# Fitting a nanobody to a DUF2787 protein

A tyrosine sits on a loop of this target, a DUF2787 domain-containing protein from Gammaproteobacteria, and the starting nanobody met it with both its framework and its binding loops, the CDRs.

Target sequence: MNININDLPLPVTSKLTDIIKDALKGKDLNGKTSVTLNFRDPDYSAETGGYHPVEIMLKRKGDDWYFQYITDFCYVGIGPYAELVKDLDFDFGAGVFQTQYGYYRIEEASDIYPVWEQNFCFHKTKGSIYTCKVSV

Starting nanobody: QVQLQESGGGLVQAGGSLRLSCAASGSTSSIFLMGWYRQAPGKEREQVAGILSNGLTNYADSVKGRFTISRDNDTVYLQMNSLKPEDTAVYYCAARLLTLKIRGGEYLYWGQGTQVTVSS

Modelled complex:
Amino acid sequence: MNININDLPLPVTSKLTDIIKDALKGKDLNGKTSVTLNFRDPDYSAETGGYHPVEIMLKRKGDDWYFQYITDFCYVGIGPYAELVKDLDFDFGAGVFQTQYGYYRIEEASDIYPVWEQNFCFHKTKGSIYTCKVSV
Amino acid sequence: QVQLQESGGGLVQAGGSLRLSCAASGSTSSIFLMGWYRQAPGKEREQVAGILSNGLTNYADSVKGRFTISRDNDTVYLQMNSLKPEDTAVYYCAARLLTLKIRGGEYLYWGQGTQVTVSS
Repeated sequence: MNININDLPLPVTSKLTDIIKDALKGKDLNGKTSVTLNFRDPDYSAETGGYHPVEIMLKRKGDDWYFQYITDFCYVGIGPYAELVKDLDFDFGAGVFQTQYGYYRIEEASDIYPVWEQNFCFHKTKGSIYTCKVSV
Repeated sequence: QVQLQESGGGLVQAGGSLRLSCAASGSTSSIFLMGWYRQAPGKEREQVAGILSNGLTNYADSVKGRFTISRDNDTVYLQMNSLKPEDTAVYYCAARLLTLKIRGGEYLYWGQGTQVTVSS
């Protein structure tokens, strides 16, 4: 599997692509044009907190795979009415960086994304917090 | 932990100006966003203006061209010009850390609020 990070508007690193490749090891992607990875902290709840779920989607173009979005989510609300909503959304397909406060051109997140990625990669690898579910 | 201290609210005539300040203290190095929200009686709290750690700003449509958010280190200012009676509200400073780990229910740090009253 080759994940092409050339010409992306954000500085995606090999730390992230290595995590994705490892999570896809042994998965049958033959004939598939998209893949979604959902990283979850099994102990995350609206009441006790935890680590935000992360979803990453890639689309295939020729022999290469390209990022469509990288999104984390958080609970908002209280009790049985708490719902999981987008927190930070790096949408490469639409060219948008979204927060709960506003929408920006994705390249304007170039100072923010590296800090986000470093935190995620640390929690996935060193923290061993996240389990991953793959969907095609 | 982050603590937020607002100041600068008060009573002002329509067409007048106020400048709100919000000083952040504590573990401020991870602050990703600081901003201002407001809540009028009987309404939901709404975003007024925000500033990201990289200087990007966002404004509600109702305040564009009249309000200016700015940041100096860990202090955020809201310059409010051409005030209207509709701007009457409690104004809250808010801050968000850039982190994936969160205690339940705690998304933003909030100040206690400062009243702005615009008389006609």

That tyrosine is the target's Tyr101, numbering each chain sequentially rather than by an antibody scheme. Elsewhere, the binder's CDR2 lay against target Tyr104, while CDR3 paired its backbone with target Gly50 and His52. All structures and outcomes here were computed, not measured.

## CDR3 and its charges

The first design combined Arg103 to Tyr with Tyr107 to Asp. The binder's Arg103 had only grazed target Gly49, while its Tyr107 rested on target Cys74 and Gln100. Against the starting nanobody, the variant was predicted to bind tighter, and both edits were kept.

The new contacts hardly explained why: Tyr103 just brushed target Thr48 and Gly49, and Asp107 sat near the target's similarly charged Asp87. Changes farther off may have helped, as binder Phe32 reached target Tyr101 and binder Asn58 hydrogen-bonded to target Tyr104. Neither edit could be credited alone.

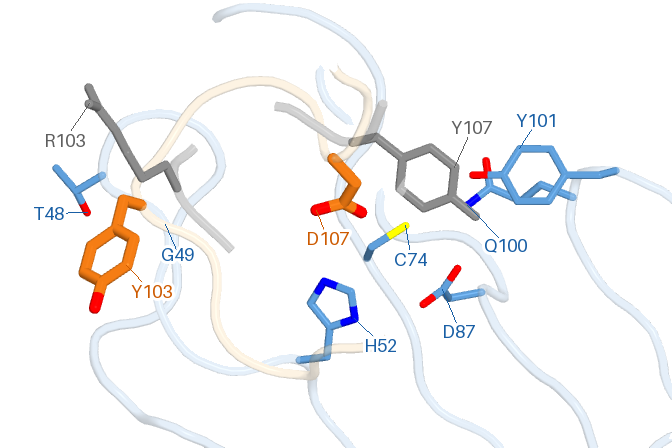
Arg103 to Tyr and Tyr107 to Asp, with old side chains gray, new ones orange, and target residues including Gly49, Cys74 and Asp87 blue. Only one of the repeated predictions is pictured each time, with dashes for its possible hydrogen bonds; the text counts only contacts that most of the models share.

## CDR2 against the target's Tyr104

Leu56 to Tyr replaced a side chain lying against target Tyr104 and Glu108. Placed in the best design so far, the edit appeared strongly unfavorable to predicted binding. The tyrosine kept Glu108 but lost Tyr104, suggesting that a rigid ring could not settle where leucine had.

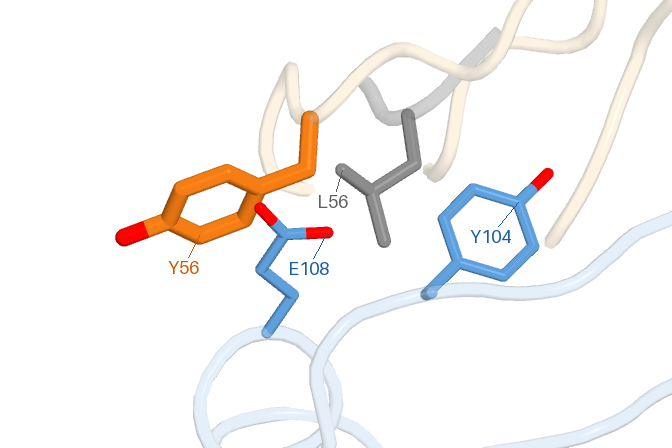
Leu56 to Tyr beside target Tyr104 and Glu108.

## CDR3 along the target's backbone

Ile102 to Val trimmed a residue that touched target Tyr44 and shared a backbone hydrogen bond with target Gly50. Grafting it onto the best design so far improved the modelled grip, and it was carried forward. Valine kept the bond and nestled against target Gly49 and His52 instead. Being smaller, it may have let the loop sit more snugly.

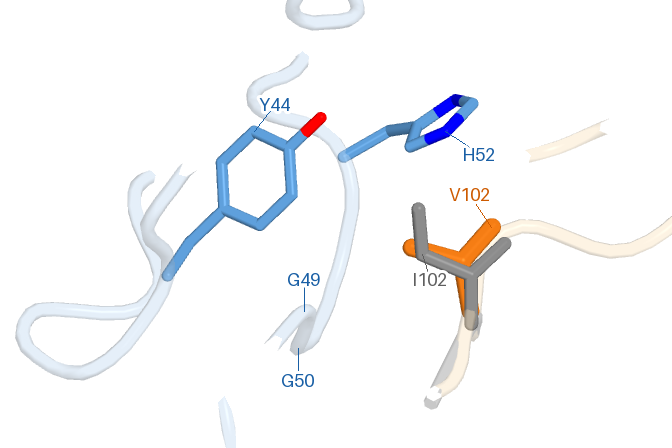
Ile102 to Val with target Tyr44, Gly49, Gly50 and His52.

Val102 to Leu enlarged that side chain beside target Gly49 and His52. After this edit, predicted affinity was far lower. The backbone bond survived, but the Gly49 contact went, and binder Leu100 lost target His123. Valine and isoleucine both branch next to the backbone, favoring an extended chain, and leucine may have supported that shape less well.

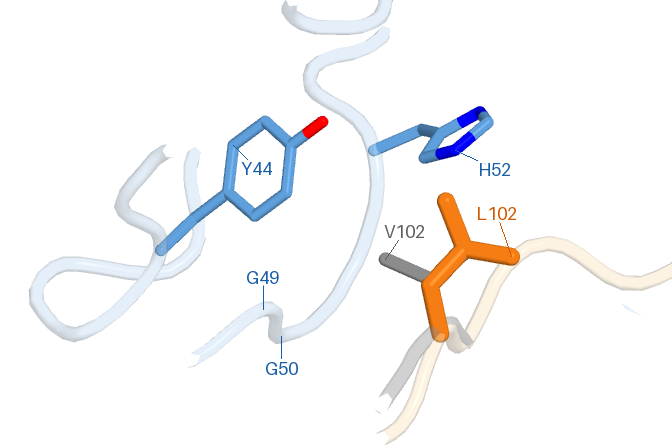
Val102 to Leu with target Tyr44, Gly49, Gly50 and His52.

The next design paired Val102 to Leu with Lys101 to Leu, replacing a binder lysine that leaned on target Tyr51. The takeaway was that computed binding deteriorated sharply. The pose shifted: binder Leu101 moved to target Val115 and Trp116, and Leu102 took target His52 as its backbone partner in place of Gly50. The added leucines may have encouraged the loop to slip out of register.

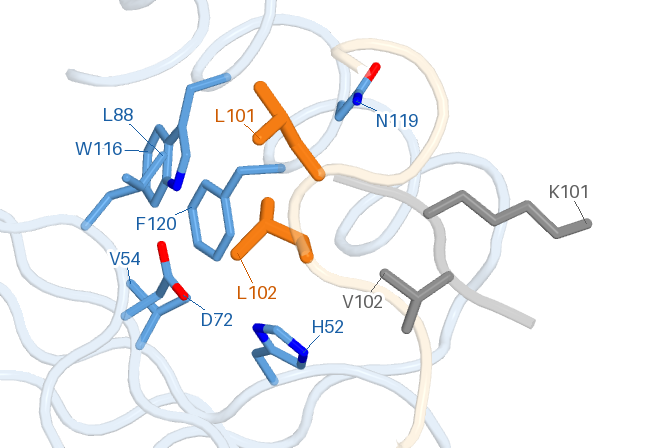
Lys101 to Leu and Val102 to Leu near target His52, Trp116 and Phe120, with the old binder laid onto the new pose.

## The hydrophobic contacts of CDR3 and CDR1

Leu98 to Arg changed a residue that touched target Ile112 and Val115 and hydrogen-bonded through its backbone to target Asn119. What it did, basically, was greatly reduce predicted binding. No reliable pose emerged, so any reason is a guess, though burying a charge against nonpolar side chains is usually costly.

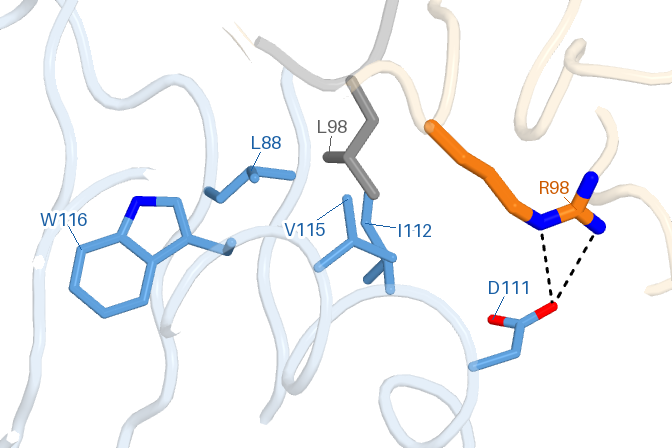
Leu98 to Arg near target Ile112, Val115 and Trp116.

Leu98 to Phe offered the same patch an aromatic ring. Compared with the best design so far, this variant was expected to bind more weakly. The ring additionally reached target Leu88 and Trp116, but the bond to Asn119 disappeared. Its bulk probably displaced the binder's backbone.

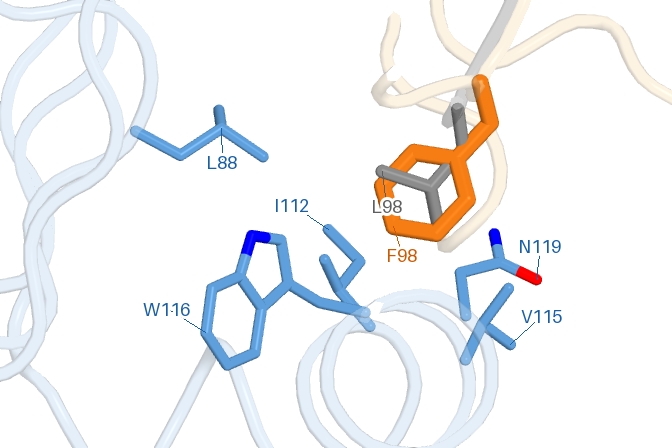
Leu98 to Phe among target Leu88, Ile112, Val115, Trp116 and Asn119.

Phe32 to Val came together with Val102 to Asn. The phenylalanine had spanned target Leu88, Tyr101 and Ile112, while the old valine touched target Gly49 and His52. In the prediction, the pair seemed highly unfavorable to binding. The complex could not be placed with confidence. Both edits removed hydrophobic surface, and either might have been responsible.

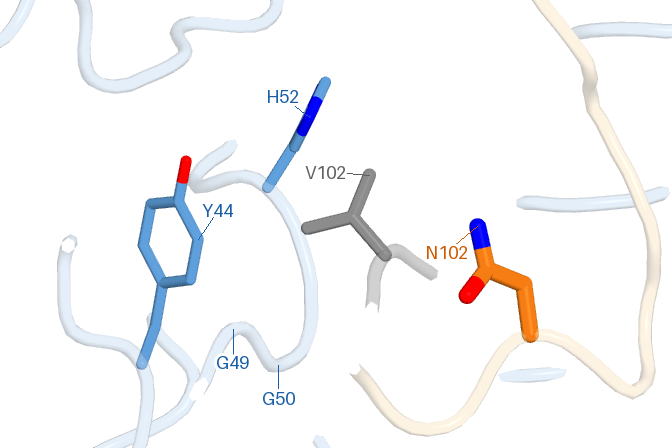
Val102 to Asn near target Gly49, Gly50 and His52, with the variant laid onto the earlier design's pose.

Leu100 to Tyr altered a residue that paired its backbone with target His52 and tucked among target Asp72, Trp116, Phe120 and His123. Adding it to the best design so far loosened the modelled grip dramatically. Tyrosine lost the backbone bond and merely skimmed target Tyr51, Asn119 and His123, apparently too large for the pocket.

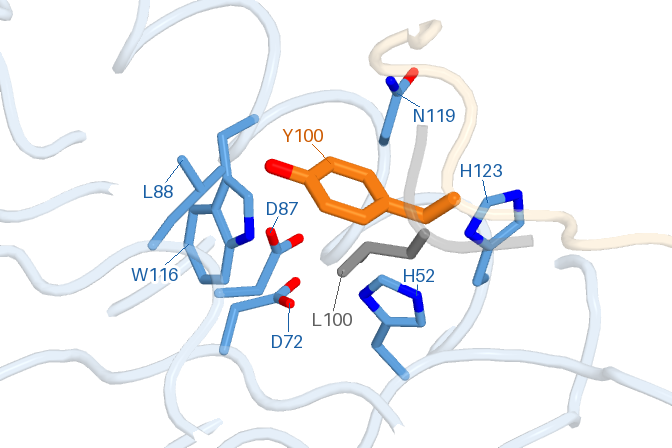
Leu100 to Tyr with target His52, Asp72, Trp116 and His123.

## The CDR2 leucines

Leu56 to Phe returned to the leucine touching target Tyr104 and Glu108. With this edit, computed affinity was much lower. Like tyrosine, phenylalanine kept only Glu108, which pointed to the ring rather than the hydroxyl as the trouble. Both designs also lost binder Asn58's hydrogen bond to the backbone of target Tyr101.

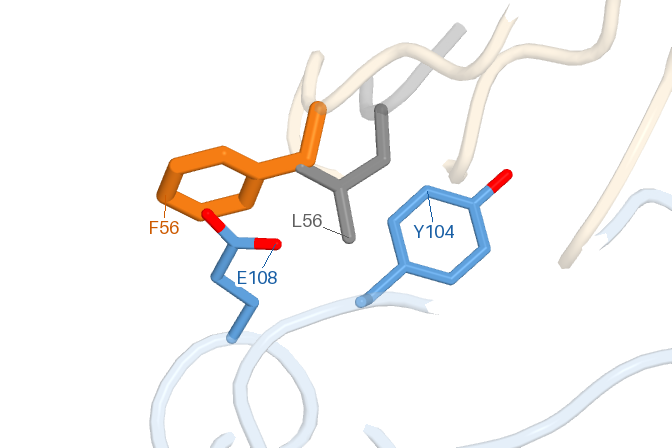
Leu56 to Phe beside target Tyr104 and Glu108.

Leu52 to Met changed the other binder leucine resting on target Tyr104. Here, predicted binding deteriorated. Methionine still touched Tyr104, but binder Asn58 lost its hydrogen bond to that residue, and binder Phe32 left target Tyr101. A more flexible side chain may have braced this region less well.

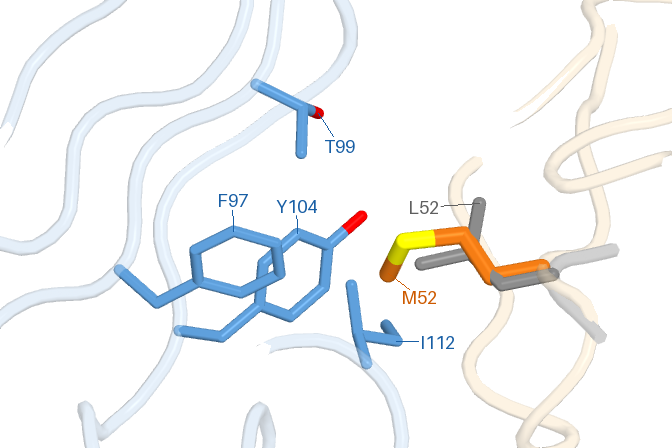
Leu52 to Met with target Phe97, Thr99, Tyr104 and Ile112.

## Around the target's Asp87 and Tyr101

Arg96 to Lys swapped the binder's salt-bridge partner for target Asp87. Essentially, this left predicted binding as it was, and arginine stayed. Lysine preserved the bridge and touched target Tyr101, so either positive side chain seemed to serve.

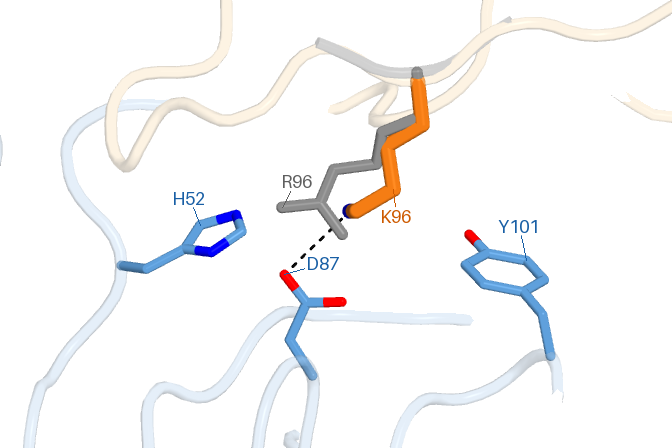
Arg96 to Lys with target His52, Asp87 and Tyr101.

Leu33 to Trp enlarged a CDR1 residue lying against target Tyr101. Set beside the best design so far, the variant was predicted to bind tighter, and the edit was kept. Tryptophan met the same tyrosine, plausibly giving it a broader aromatic face. Binder Phe32 also gained target Phe97, although binder Asn58 lost its bond to target Tyr104.

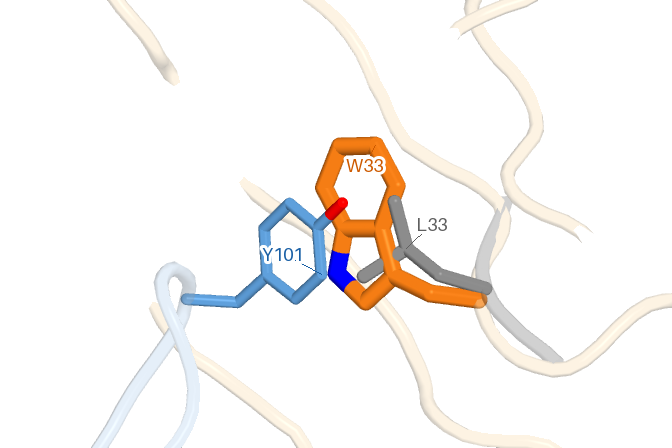
Leu33 to Trp against target Tyr101.

## Polar and nonpolar side chains in CDR2 and CDR3

Lys101 to Val removed the charge from the binder residue resting on target Tyr51. The edit seemed roughly inconsequential for predicted binding and was not kept. Valine touched Tyr51 too, suggesting that this contact did not need a charge.

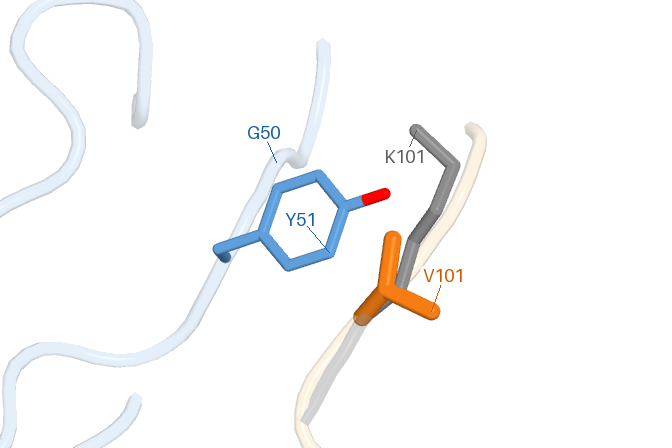
Lys101 to Val beside target Gly50 and Tyr51.

Asn58 to Ala was combined with Arg96 to His. Both old residues touched target Tyr101, with the asparagine bonding to its backbone and the arginine also bridging to target Asp87. Grafting the pair onto the best design so far loosened the predicted grip. Alanine scarcely reached the target, and histidine hydrogen-bonded to Tyr101 but gave up the salt bridge. Either loss could have mattered.

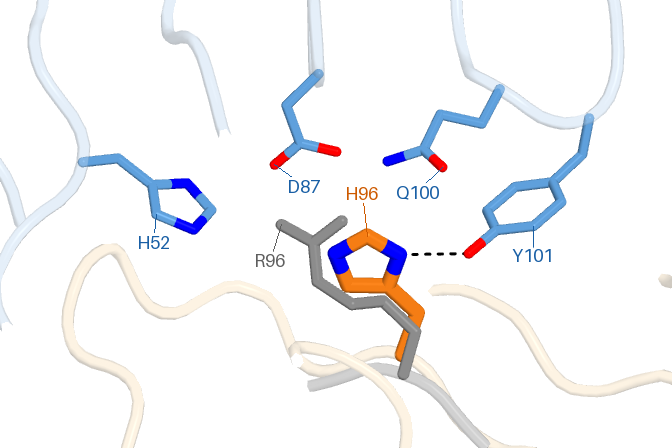
Arg96 to His with target His52, Asp87, Gln100 and Tyr101.

Leu100 to Ser shrank the side chain held among target His52, Asp72, Phe120 and His123. Afterward, expected affinity was lower. Serine kept the backbone bond to His52 and added a hydrogen bond to His123, but that apparently did not repay the loss of leucine's packing.

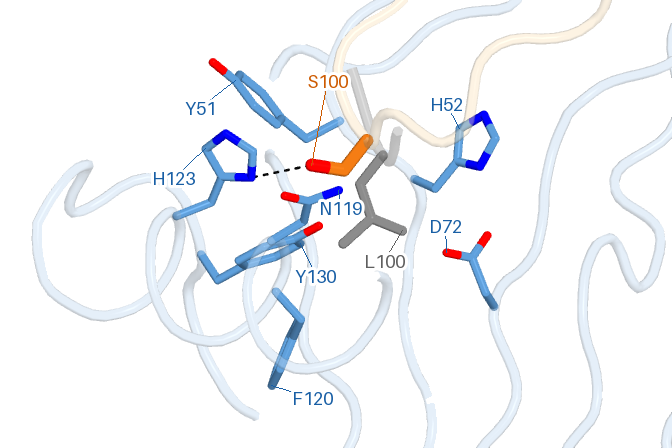
Leu100 to Ser with target His52, Asp72, Phe120 and His123.

## The whole interface

The best design overall carried Leu33 to Trp, Ile102 to Val, Arg103 to Tyr and Tyr107 to Asp. It was predicted to bind far better than the start, with a confidently modelled interface.

Final nanobody: QVQLQESGGGLVQAGGSLRLSCAASGSTSSIFWMGWYRQAPGKEREQVAGILSNGLTNYADSVKGRFTISRDNDTVYLQMNSLKPEDTAVYYCAARLLTLKVYGGEDLYWGQGTQVTVSS

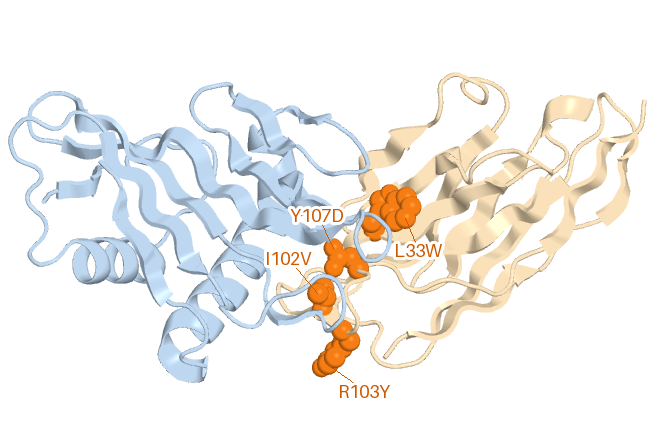
The final complex, with the target pale blue, the binder pale orange, and side chains that differ from the start as orange spheres.

The predictions favored a CDR3 that paired its backbone with target Gly50 and His52 and carried closely sized hydrophobic side chains: Leu98 against target Ile112 and Val115, Leu100 in the pocket by target Phe120, and a compact Val102. In CDR1 they favored aromatics, with Trp33 on target Tyr101 and Phe32 retained beside it. CDR2 did best with Leu52 and Leu56 against target Tyr104.

Binder position 96 accepted arginine or lysine opposite target Asp87, and keeping that charge together with Asn58 was preferred. Binder position 101 tolerated valine, while Tyr103 and Asp107 were supported only as a pair.

The predictions argued against rings at binder positions 56, 98 and 100, arginine at 98, serine at 100, leucine at 102 and methionine at 52. On this target, they generally favored side chains that fitted without disturbing the backbone hydrogen bonds around them.